The target is bacterial phosphoribosyl-AMP cyclohydrolase.

Target sequence: MTTDPIEPKCREQGSEFLPKFDSNGLLSAVVTHAETAEVLMVAFMDREALDATIASGEAHFHSRSRGRLWKKGESSGHVLKVAEIGVDCDQDALVLRCHPQGPTCHTGAASCFYRRLEDGSLHRV

Starting nanobody, numbered sequentially along the chain: QLQLVESGGGLVQPGGSLRLSCEASGSISSIYATAWYRQAPGKQRELVAWIFKEGYTGYADSVKGRFTISRDNAKNTVYLQMNSLRPEDTAIYYCAASTLVYSKLTQHWGKGTPVTVSS

Every structure and effect described here is predicted, and none rests on a binding measurement.

Trial 1 makes S98W in the binder's CDR3. Think of it as neutral for predicted binding. S98 hydrogen-bonds to the target backbone at I54 and A55. W98 keeps only the I54 bond, but lies against target I54 and the V82 to I85 strand. The pose shifts, with the binder gaining target E16 and F17 and losing contacts with A52, so gains and losses may cancel. The starting nanobody remains the best design so far.

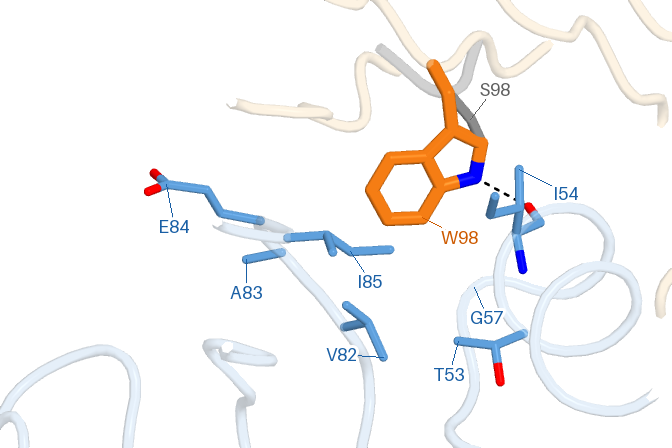
S98W near target I54 and V82 to I85, with the old binder laid onto the new pose, the old side chain gray, the new one orange and target residues blue. The close-ups each come from a single predicted structure, whose polar contacts are dashed; the discussion ignores those that don't recur across predictions.

Trial 2 makes Q107F, also in CDR3. With it in place, the target is predicted to be engaged worse than by the best design so far. Q107 rests against target S56 and G57, where a helix gives way to a loop. The variant cannot be placed reliably, though a large nonpolar ring may be a poor match for these small residues. Q107 stays.

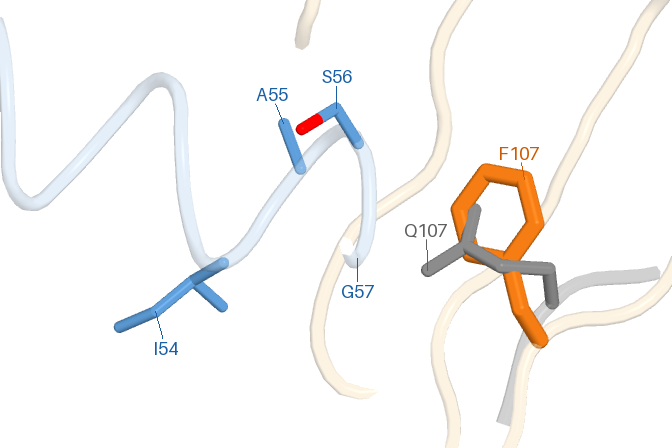
Q107F beside target I54, A55, S56 and G57.

Trial 3 combines W50F and Y59K in CDR2 with S98Y. Modeling suggests that the set loosens binding. Beforehand, W50 covers target A52 and A55, Y59 grazes target E48, and S98 bonds to the helix backbone. The new pose is too uncertain to show what replaces these contacts, and no single mutation can be blamed. All are dropped.

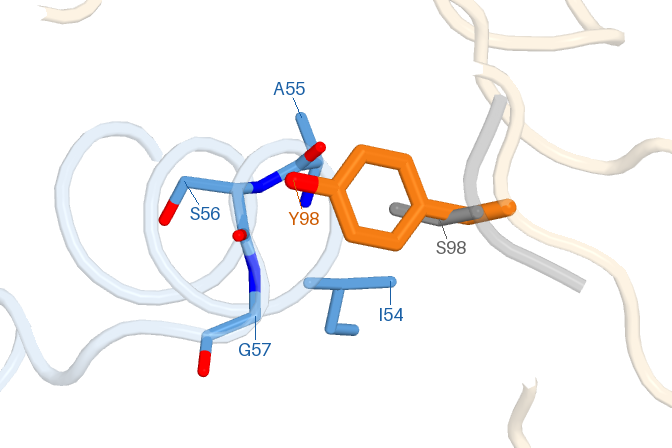
S98Y near target I54 to G57, with the variant laid onto the earlier design's pose.

Trial 4 makes Q107N. Think of it as a predicted downgrade to binding. Asparagine keeps the amide but is a methylene shorter, so it may fall short of target S56 and G57. Without a dependable pose, that remains an inference. Q107 is retained.

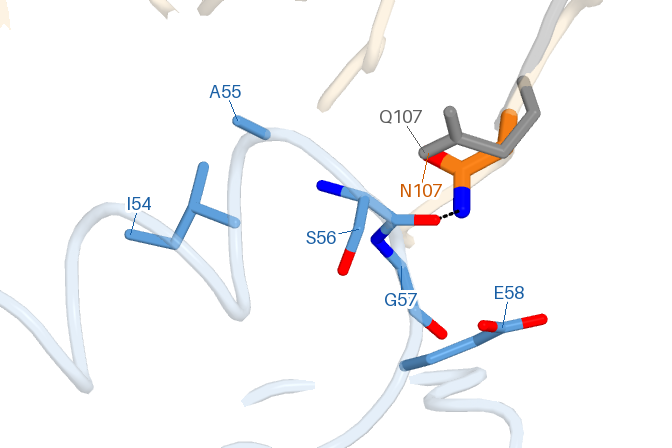
Q107N alongside target residues I54 to E58.

Trial 5 makes Y32F in CDR1. With this mutation, the nanobody is expected to engage the target less well. Y32 leans on I54 of the target helix, and phenylalanine keeps the ring while removing the hydroxyl. No trustworthy complex emerges, and the old contact does not explain why the hydroxyl would matter. The mutation is discarded.

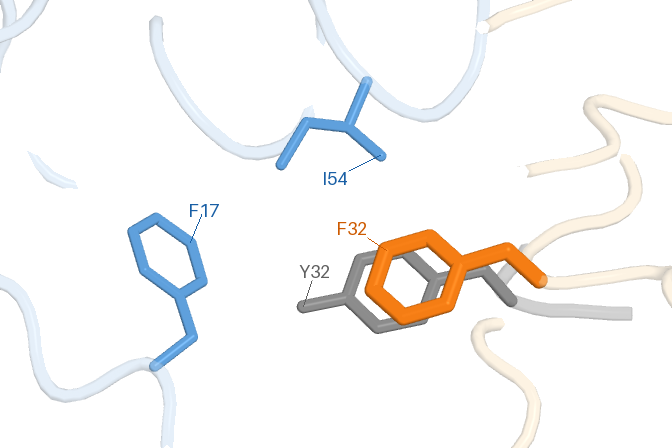
Y32F with target F17 and I54.

Trial 6 combines F52N in CDR2 with S98L and L105W in CDR3. The prediction is looser binding than for the best design so far. F52 lies across target D51, I54 and A55, while L105 meets target V82 and forms a backbone hydrogen bond with A83. The set removes a ring from the helix face, deletes the S98 hydroxyl and adds bulk by the strand. Any of these could contribute, and the variant's placement is unresolved. None is kept.

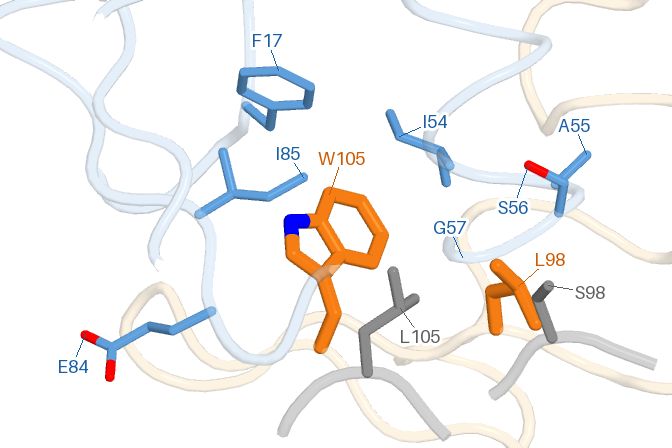
L105W and S98L among target F17, I54 to G57, E84 and I85.

Trial 7 makes K104G in CDR3. Read it as a downgrade to computed binding. K104 only brushes target A83, so lost contact explains little, and the variant has no reliable pose. Glycine may make the loop too flexible next to binder L105, whose backbone pairs with the target strand. K104 stays.

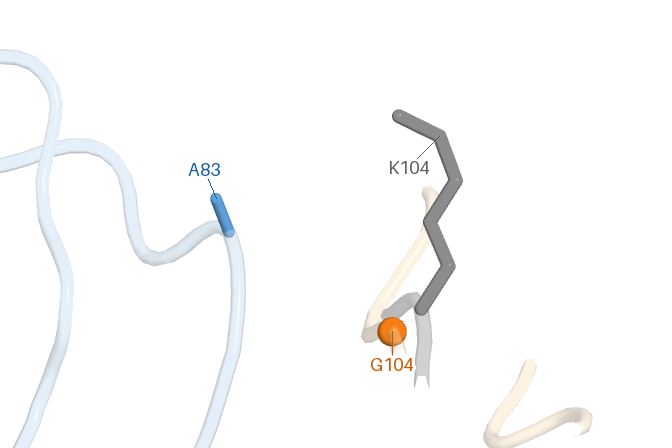
K104G next to target A83.

Trial 8 makes L105V. With valine here, predicted engagement of the target is worse. Leucine supplies both a hydrophobic contact with target V82 and the backbone bond to A83. A shorter, beta-branched side chain might reach V82 less easily, although the new contacts cannot be established. L105 is retained.

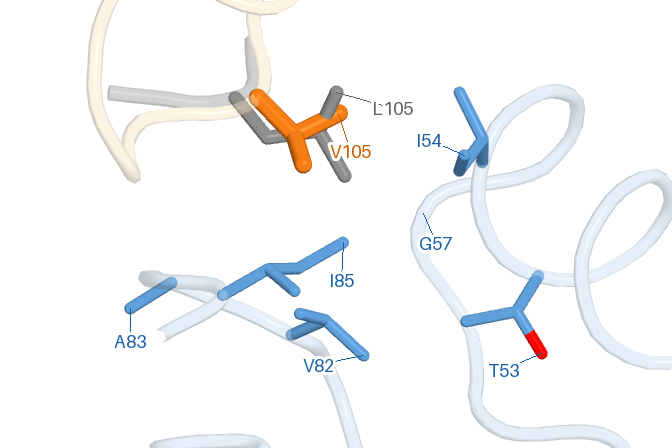
L105V amid target T53, I54, G57, V82, A83 and I85.

Trial 9 makes Q107E. The model suggests that it loosens binding. Glutamate has nearly the shape of glutamine, but brings a negative charge and gives up the side-chain hydrogen-bond donor. That may be unwelcome by target S56 and G57, with acidic E58 next along the chain. The pose is too doubtful to confirm this, and the mutation is dropped.

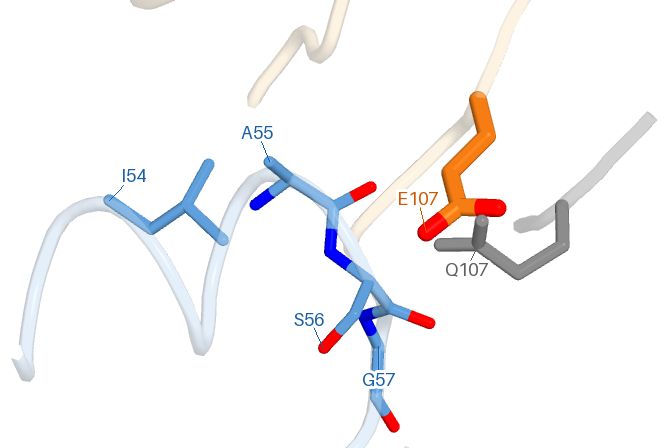
Q107E near the target stretch from I54 to G57.

Trial 10 makes A33I in CDR1. Think of it as a step down in predicted binding. Binder A33 meets target A55, and a contact between alanines probably leaves little room for a branched side chain. Crowding is plausible, but the variant yields no settled pose in which to check it. A33 stays.

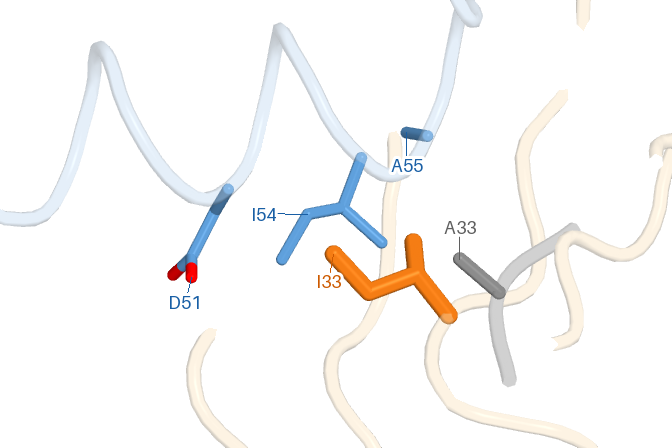
A33I with target D51, I54 and A55.

Trial 11 combines F52Y, Y59H and S98R. With these in place, the target is expected to be engaged worse than by the best design so far. The ring over target D51, I54 and A55 gains a hydroxyl, the ring skimming target E48 shrinks, and the serine at the helix backbone becomes a long cation. Their effects cannot be separated, and the resulting geometry is uncertain. The set is discarded.

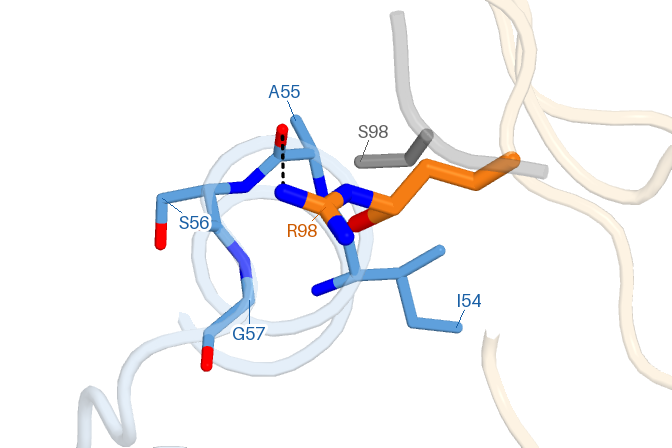
S98R beside target I54, A55, S56 and G57.

Trial 12 makes Q107R. Modeling points to looser binding. The glutamine contact with target S56 and G57 gives way to an interface that cannot be reliably defined. Aromatic, shorter, acidic and basic replacements have each fared worse in the starting nanobody, which suggests that this spot suits glutamine's combination of length and neutral polarity. Q107 is retained.

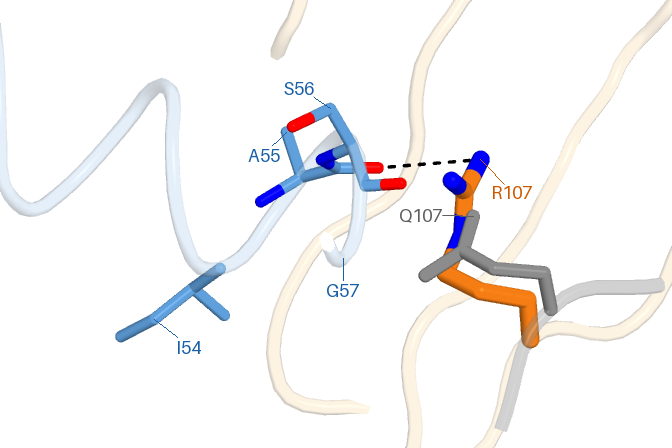
Q107R alongside target I54 to G57.

Trial 13 makes Y32I. Think of it as a large upgrade to predicted binding. I32 sits against target I54, as Y32 did, while binder S98 loses its hydrogen bond to the backbone of target A55. The contacts alone do not explain so large a gain. Since phenylalanine fared worse, simply removing the hydroxyl is not enough, and a compact aliphatic shape may fit I54 better than a ring. The Y32I variant becomes the best design so far.

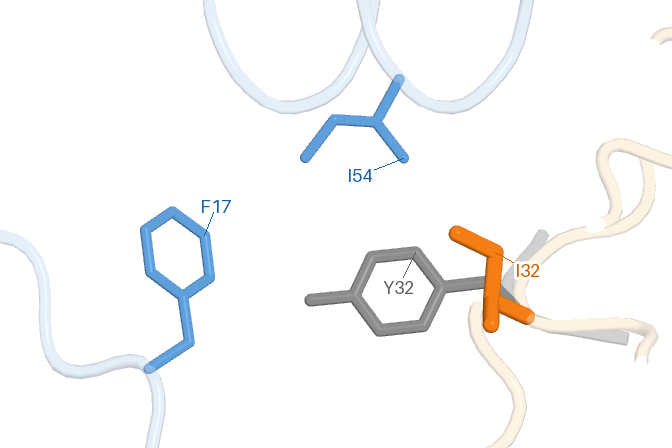
Y32I with target F17 and I54.

Trial 14 adds F52N, Y56S and Q107R to that design. With them in place, modeled engagement is worse than with Y32I alone. N52 only grazes target D51, where F52 covered D51, I54 and A55. Binder position 56, in CDR2, trades a faint contact with target R47 for one with D51. R107 still meets target S56 and now hydrogen-bonds to its backbone, but leaves G57. Binder S98 regains its bond to target A55 while losing its packing there. The added bonds may not repay the lost packing, and the set is dropped.

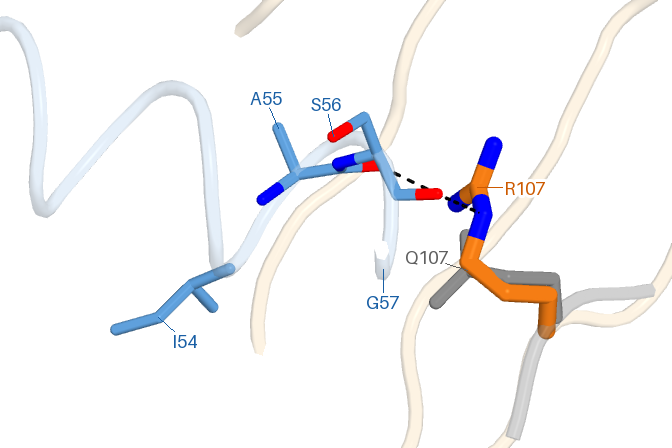
Q107R near target I54, A55, S56 and G57.

Trial 15 makes F52T. The modeled complex suggests that it tightens binding relative to the best design so far. T52 keeps contact with target D51 but gives up I54 and A55. Elsewhere, binder A33 now reaches target I54, Y56 settles against target R47, and S98 recovers its bond to the target A55 backbone. A small, partly polar side chain may suit D51 while letting its neighbors seat more closely. Asparagine was tried only alongside other mutations, so it offers no clean comparison. F52T is carried forward with Y32I.

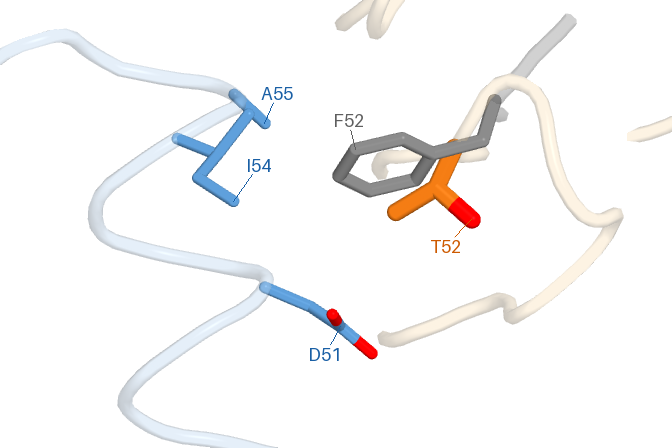
F52T beside target D51, I54 and A55.

Trial 16 combines I32V, Y56G and S103R. Think of the set as an upgrade to computed binding. V32 preserves the aliphatic contact with target I54. G56 gives up target R47 and merely skims D51, while binder W50 gains target L69. In CDR3, R103 lies against target E84, as S103 did. Its positive charge could complement that acid, though no salt bridge is seen. No one mutation can take the credit, and all three are carried forward.

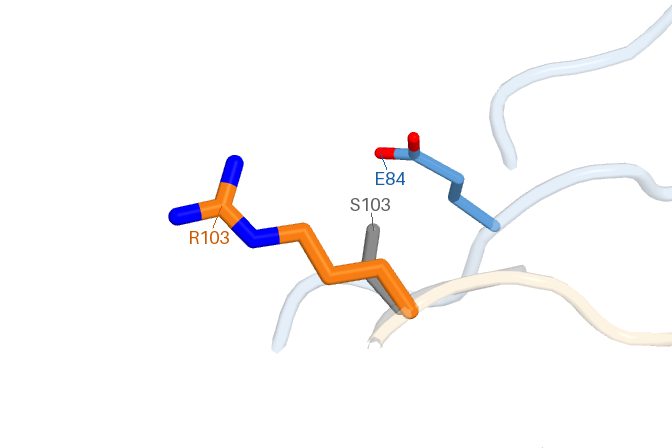
S103R next to target E84.

Trial 17 makes W50M. With methionine in place, the target is predicted to be engaged far worse than by the best design so far. W50 spans target D51, A52 and A55 on the helix and L69 on a strand. M50 keeps the helix contacts but loses L69. A thin, flexible chain probably cannot cover this surface as the broad, rigid indole does. W50 stays.

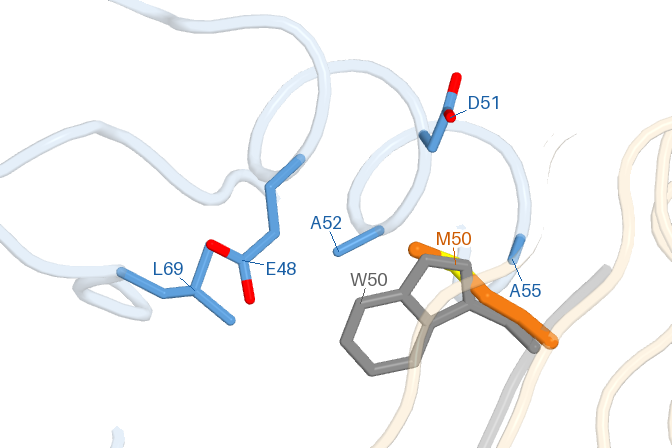
W50M among target E48, D51, A52, A55 and L69.

The best design of the series comes from trial 16 and differs from the start by Y32V, F52T, Y56G and S103R. Its predicted binding is far better than that of the starting nanobody, and its interface is modeled with confidence.

Final sequence: QLQLVESGGGLVQPGGSLRLSCEASGSISSIVATAWYRQAPGKQRELVAWITKEGGTGYADSVKGRFTISRDNAKNTVYLQMNSLRPEDTAIYYCAASTLVYRKLTQHWGKGTPVTVSS

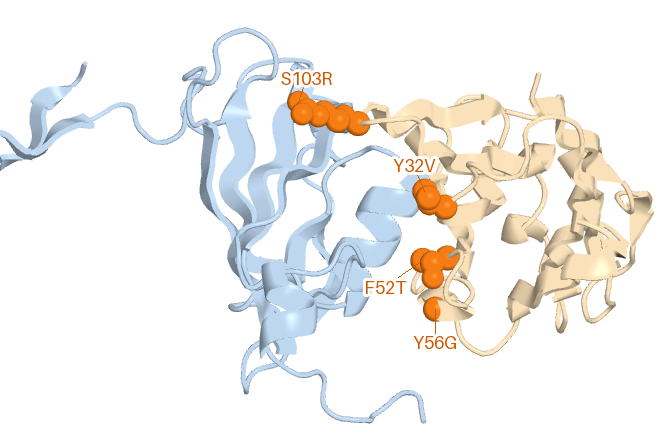
The whole final complex, with the target pale blue, the binder pale orange and the side chains that differ from the start as orange spheres.

The predictions favor a binder that fits closely around the target helix from D51 to S56. They prefer a compact aliphatic residue at binder position 32, against target I54, with isoleucine supported on its own and valine within a combination. Nearby, they favor small A33 against target I54 and A55, threonine at 52 against D51, and the broad W50 ring reaching from the helix to L69. Binder S98 supplies hydrogen bonds to the helix backbone, although tryptophan does about as well in the starting nanobody, with a shifted pose. Neutral Q107 is preferred at target S56 and G57.

Along the target strand, the favored arrangement has binder L105 against V82 with its backbone paired to A83, and R103 beside E84. The evidence for R103, like that for G56, comes only from a combination. In the framework, Y37 meets target S56 and K64 forms a salt bridge with target E48, but neither position is varied.

The predictions argue against phenylalanine at binder position 32, isoleucine at 33, methionine at 50, glycine at 104, valine at 105, and phenylalanine, asparagine, glutamate or arginine at 107. Apart from W50M, these cautions rest mainly on variants of the starting nanobody with uncertain poses, so their structural reasons remain tentative.